# Substitutions in a nanobody directed at an LprI family protein

The target is a lysozyme inhibitor LprI family protein from *Agrobacterium cavarae*, possibly a single domain of it: MQFRKHALALFIVCASYSHGSPVGAASFDCSKADLAADEKTICENRALNDQDVKMATTFDILTQLMAMGSRDALKTEQSEWLKRRQTCEADVACLTKAYDERMVKLGEAFQSINRPL

The starting binder is a nanobody (VHH): QVQLVESGGGLVQAGGSLRLSCAASRRTSSILIMAWFRQAPGKEREFVAKILWIVGLTTYGDSVKGRFTISRDKGKNTVYLQMDSLKPEDTAVYYCAALVPTRIRGGSEIIIYWGQGTQVTVSS

Here is the predicted structure of the unmutated complex.
């Protein structure tokens, strides 16, 4: 539910904010009108949404922990993975596998930072 | 400041099991990693296991993989180390560590807090 809507005042549904409204994925904004097919599917599927939140949270924390060179490589890998996820379109099994595989790679990155703590 | 208190160490026969606990003395949502390290007499400190606090992702040192399991209880601010199939080579003081970001002058630094350690002795 939106808090600050002022566009189209006559057509504003503004609405009350509903408890438990979906917030969508963490790596992109599910409230956008122009979601790609993979994004729409993730927003509509609770399990995929949860996988996206876990993945994005893990990625964000790892970028905070890594040195600049490793951080840049991780960001590049993230961008490449997102393009591959997009090719799944609305196929839930493809999307699930994409997230599972990305979490393996993020786990490998997490392993690599254990030494110079 | 975060204070870490380890418990659960002791004497156990080879092949046995122990479970270590490490409680953070203050609640914080900012812990990034909790970890276990160990140091045997005359040796350098060795990484044992770590867990990415919020999401639960874990990694292990090669010498303990498959035998030890790290887990956490976020409500108690506590990390655990389940140690199975113990060997005399696992004899060491086990230290808990917490990796916490801080804010200093518009940037973030990472601080590592260490516990005082708990002794594990595995007899042959």

Numbering runs sequentially along each chain and follows no antibody scheme. All structures here are models, and every binding effect drawn from them is a prediction, not a measurement.

The site comprises two helical stretches of the target, around K54 to L65 and around F110, and a loop ending at L117. Target F110 is surrounded by binder I33 from CDR1 and K50, L52, L57 and T59 from CDR2, while binder F37 and I112 rest against target L117. The starting design serves as the current lead until a variant surpasses it.

## K50L

K50L, in CDR2, is predicted to impair binding severely. The lysine lies against target F110 and donates a hydrogen bond to its backbone, whereas the variant cannot be placed reliably on the target. Leucine preserves hydrocarbon bulk but has no side-chain donor, which suggests that the amino group matters.

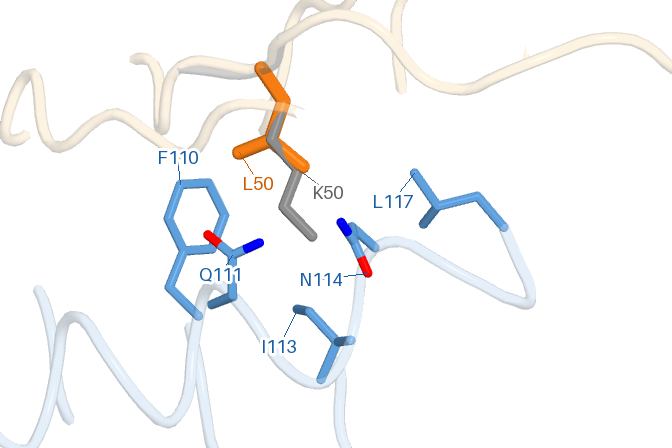
K50L overlaid on the earlier pose, with the old side chain in gray, the new one in orange, and target F110, Q111, I113, N114 and L117 in blue. In every panel, a dashed line is a polar contact in that particular model; the description keeps to bonds found in a majority of the models.

## L32V+L52F

With L32V+L52F, predicted binding is far weaker. Binder L32 in CDR1 only grazes target I61 and L65, while L52 in CDR2 sits among target T58, I61 and F110. No dependable pose emerges. A rigid ring may fit poorly between the helices, although the two substitutions cannot be separated.

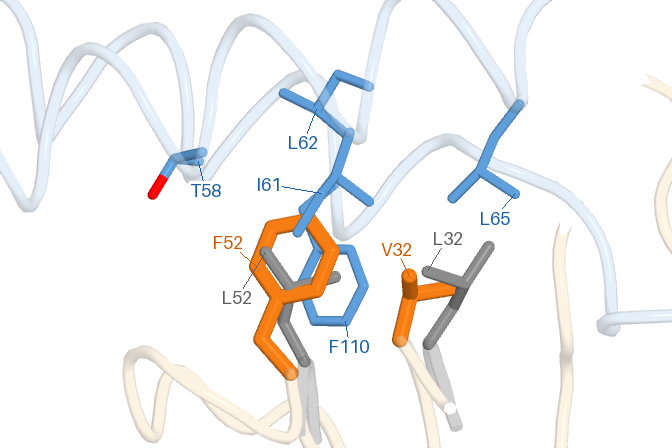
L32V+L52F beside target T58, I61, L62, L65 and F110.

## K50D+I112R

K50D+I112R is computed to be highly unfavorable. Aspartate shortens the side chain that bonded to the backbone of target F110 and reverses its charge. In CDR3, arginine puts a charge where isoleucine met target L117. Either mismatch could explain why the binding mode becomes uncertain.

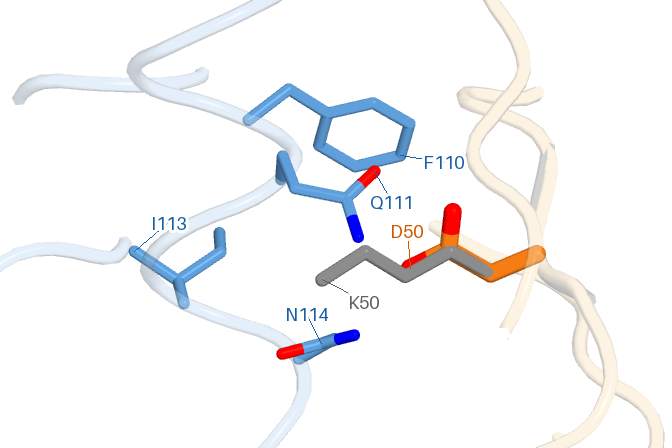
K50D overlaid on the earlier pose, near target F110, Q111, I113 and N114.

## I33K

The CDR1 variant I33K is predicted to bind much more weakly. Isoleucine contacts target L65 and F110, and with lysine the complex is poorly defined. The cost of burying a charge between these nonpolar residues is a likely cause.

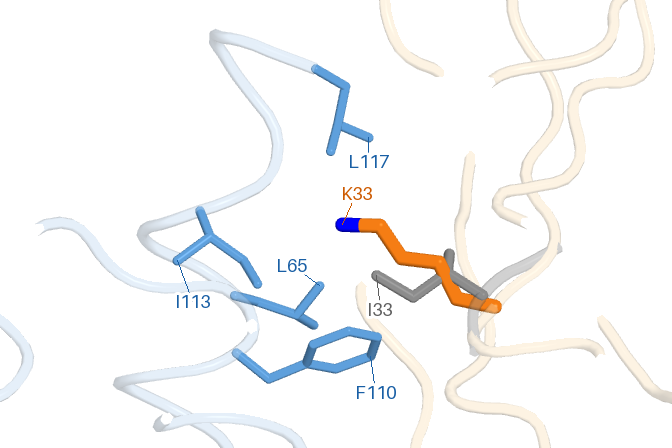
I33K superimposed on the earlier pose, with target L65, F110, I113 and L117.

## I33N

I33N is predicted to weaken binding greatly. Again, no credible pose replaces the one in which isoleucine meets target L65 and F110. Because asparagine is neutral, this patch seems to disfavor small polar groups as well as charges.

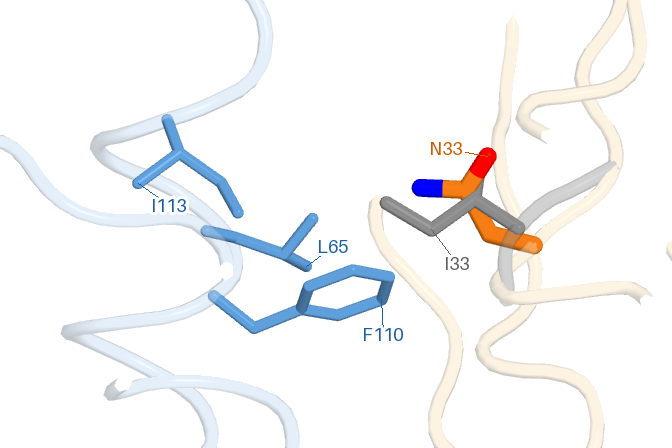
I33N superimposed on the earlier pose, with target L65, F110 and I113.

## I33Y+L57V

I33Y+L57V leaves predicted binding about the same, and is not retained. Tyrosine keeps the contacts with target L65 and F110, plausibly because its ring supplies enough nonpolar surface. In CDR2, valine only skims target G107 and F110, which leucine engaged.

The binder also shifts. Its L52 leaves target T58 and I61, and its I112 leaves target L117. In apparent compensation, framework F37 and W114 reach target P116, and binder T59 hydrogen-bonds to target Q111.

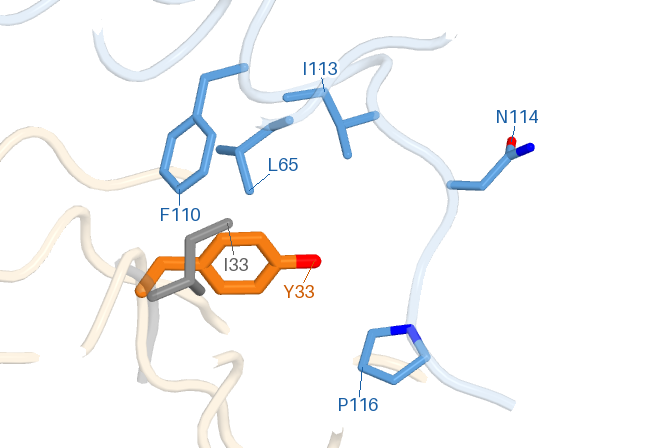
I33Y with target L65, F110, I113 and P116, the old binder overlaid on the new pose.

## T59V

T59V, in CDR2, is computed to be roughly neutral, so the current lead stands. Valine resembles threonine in shape and likewise touches target F110 and Q111, suggesting that the hydroxyl is dispensable. Binder Y60 loses its backbone hydrogen bond to target Q111, while binder F37 and I112 gain contact with target P116.

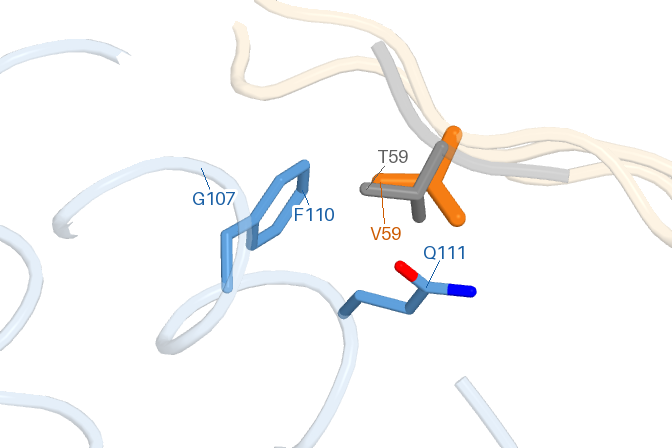
T59V next to target G107, F110 and Q111.

## V55Y

Predicted binding is weaker with V55Y. The aromatic side chain in CDR2 meets the same target residues as valine, K54 and T57. Elsewhere, binder L52 parts from target T58 and binder Y60 loses its bond to target Q111. Accommodating the ring may cost more than is recovered by new contacts of binder F37 and I110 with target P116 and L65, respectively.

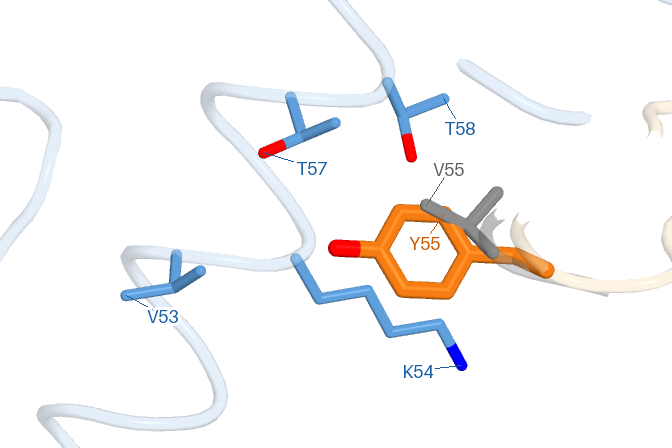
V55Y alongside target V53, K54, T57 and T58.

## L52P+L99D

L52P+L99D is predicted to impair binding. The nanobody adopts a different pose, in which proline gives up target T58 and I61 and scarcely reaches target F110. In CDR3, where L99 had no stable partner, aspartate contacts target P116 and L117 and hydrogen-bonds to the latter's backbone. That gain apparently fails to offset the loss on the helices.

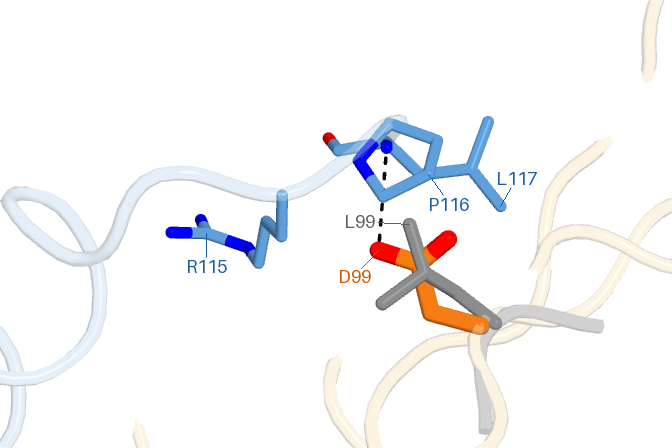
L99D with target R115, P116 and L117, the old binder overlaid on the new pose.

## L52P+L57V

The L52P+L57V variant is predicted to bind far more weakly. Both original leucines flank target F110, and without them the binder finds no convincing position. The smaller side chains probably leave this surface poorly covered, and proline may also distort CDR2.

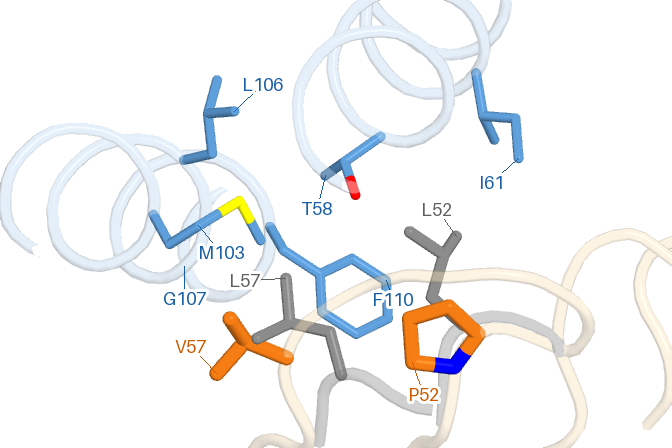
L52P+L57V overlaid on the earlier pose, with target T58, I61, M103, L106, G107 and F110.

## L52F+I112M

L52F+I112M is computed to be strongly unfavorable. The replaced leucine contacts target T58, I61 and F110, and the replaced isoleucine contacts target L117. Both positions remain hydrophobic, yet the pose is unresolved. L52F has now accompanied a large predicted loss with different partners, which casts suspicion on its shape without isolating it.

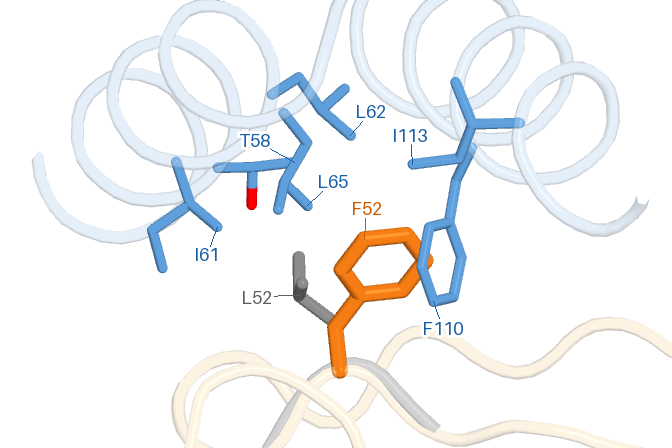
L52F overlaid on the earlier pose, among target T58, I61, L62, L65 and F110.

## P101K

P101K, in CDR3, is predicted to improve binding, and the variant becomes the current lead. Proline made no consistent contact, whereas lysine hydrogen-bonds to target Q64. Its long side chain can deliver a donor to the glutamine amide, which seems to outweigh the lost contact between binder L57 and target G107.

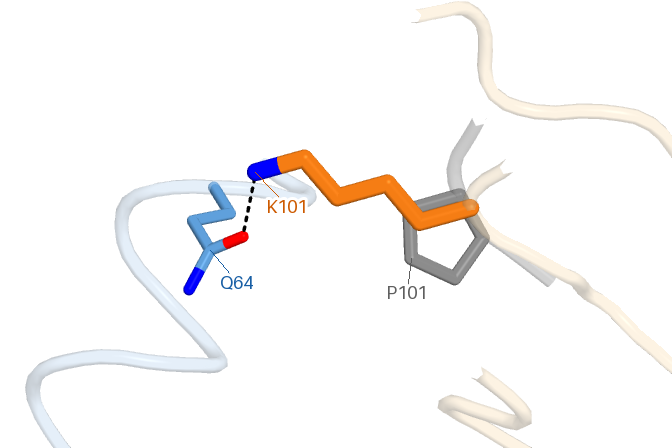
P101K and target Q64.

## L57F+I110Y

Adding L57F+I110Y is predicted to strengthen binding, and both substitutions join P101K in the current lead. Where leucine touched only target F110, phenylalanine spans target T58, M103, L106, G107 and F110, a largely nonpolar surface suited to a broad ring. In CDR3, I110 merely brushed target Q64 and L65, while tyrosine lies against Q64 and hydrogen-bonds to it. Either substitution, or both, may be responsible.

Binder K50 transfers its hydrogen bonding from the backbone of target F110 to that of R115 and P116, and framework F47 also meets P116. Binder L52 and V55 lose target I61 and T57, respectively.

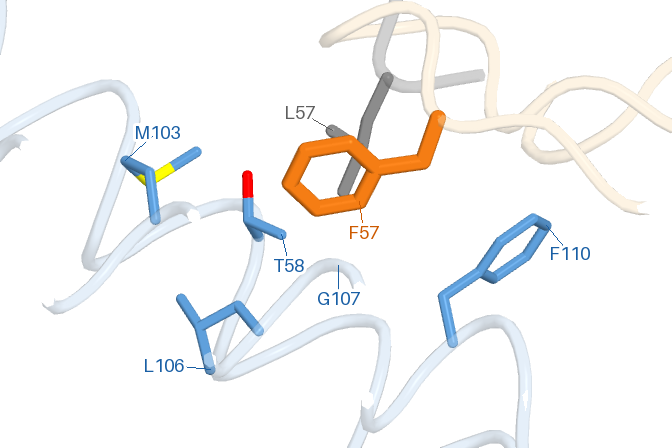
L57F with target T58, M103, L106, G107 and F110.

## I33L+T59V

Predicted binding is essentially unchanged by I33L+T59V, and neither is carried forward. Leucine contacts target F110 and L117, just as isoleucine does in the current lead. Valine engages target F110 and Q111 more fully than threonine, and binder W114 reaches target L117. Additional contacts evidently need not bring a predicted gain.

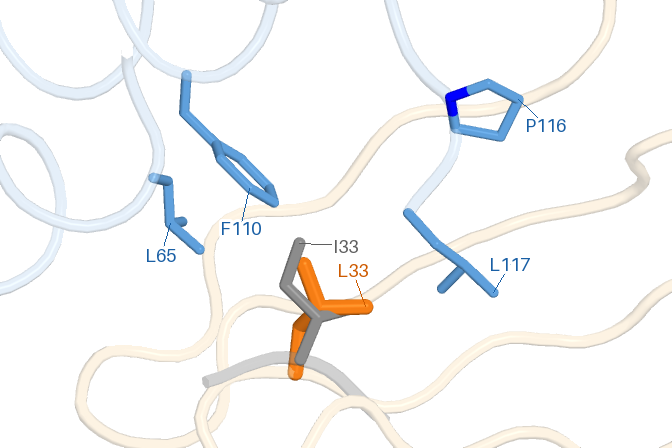
I33L near target L65, F110, P116 and L117.

## A97P+I112V

The CDR3 pair A97P+I112V is predicted to weaken binding sharply, and is discarded. Proline rests on target L117, which alanine hardly reached, and valine preserves isoleucine's contact with the same residue. These contacts do not explain the result. Proline might disturb the backbone at the base of CDR3.

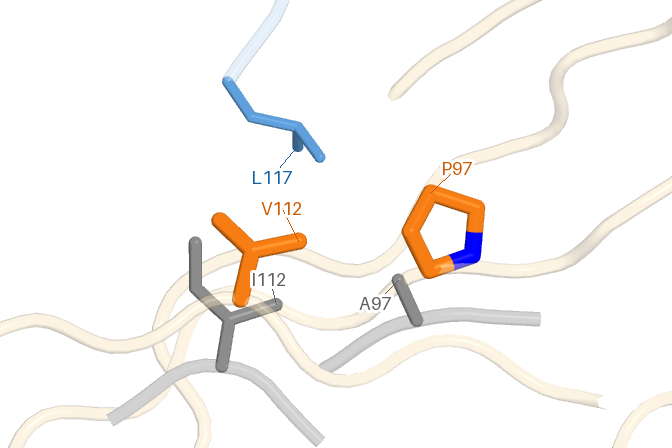
A97P+I112V beside target L117.

## L99K+Y110F

With L99K+Y110F in CDR3, the nanobody is predicted to bind more tightly, and it becomes the current lead. Leucine had only marginal contact with target L65 and L117. Lysine lies along both and hydrogen-bonds to the L117 backbone, a role that suits its nonpolar stem and polar tip.

Binder F110 gives up tyrosine's hydrogen bond but contacts target L65 as well as Q64. Binder K101 also settles against target Q64, and binder W114 against target L117. The share of each substitution is unknown.

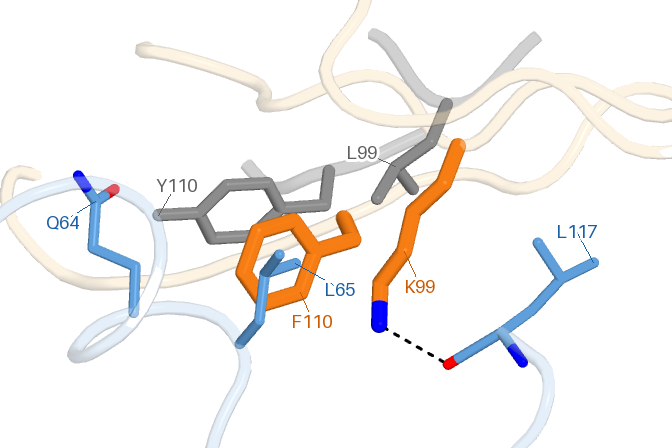
L99K+Y110F with target Q64, L65 and L117.

## L57F+L99K+P101K+I110F

The best design overall carries these four substitutions relative to the start: QVQLVESGGGLVQAGGSLRLSCAASRRTSSILIMAWFRQAPGKEREFVAKILWIVGFTTYGDSVKGRFTISRDKGKNTVYLQMDSLKPEDTAVYYCAAKVKTRIRGGSEFIIYWGQGTQVTVSS

Its predicted binding is far stronger than that of the starting nanobody, and its interface is modeled with confidence.

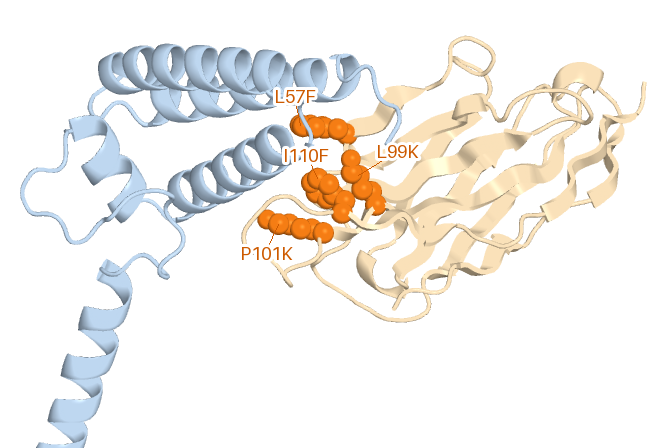
The whole final complex, with the target in pale blue, the binder in pale orange, and the side chains of L57F+L99K+P101K+I110F as orange spheres.

## What the target wants from a binder

The predictions favor a hydrophobic cluster around target F110, with isoleucine or a similar residue at binder position 33, leucine at 52 and phenylalanine at 57. They also favor nonpolar cover for target P116 and L117, supplied by binder F37, F47, I112 and W114, and an aromatic ring at binder position 110 against target Q64 and L65. Long hydrogen-bond donors complete the interface: binder K50 and K99 reach the backbone of the target loop, and binder K101 reaches target Q64. Of the retained substitutions, only P101K is supported in isolation.

The predictions argue against lysine or asparagine at binder position 33, removal of the lysine at 50, and tyrosine at 55. On the less direct evidence of paired substitutions, they also discourage phenylalanine or proline at 52, and proline at 97 combined with valine at 112.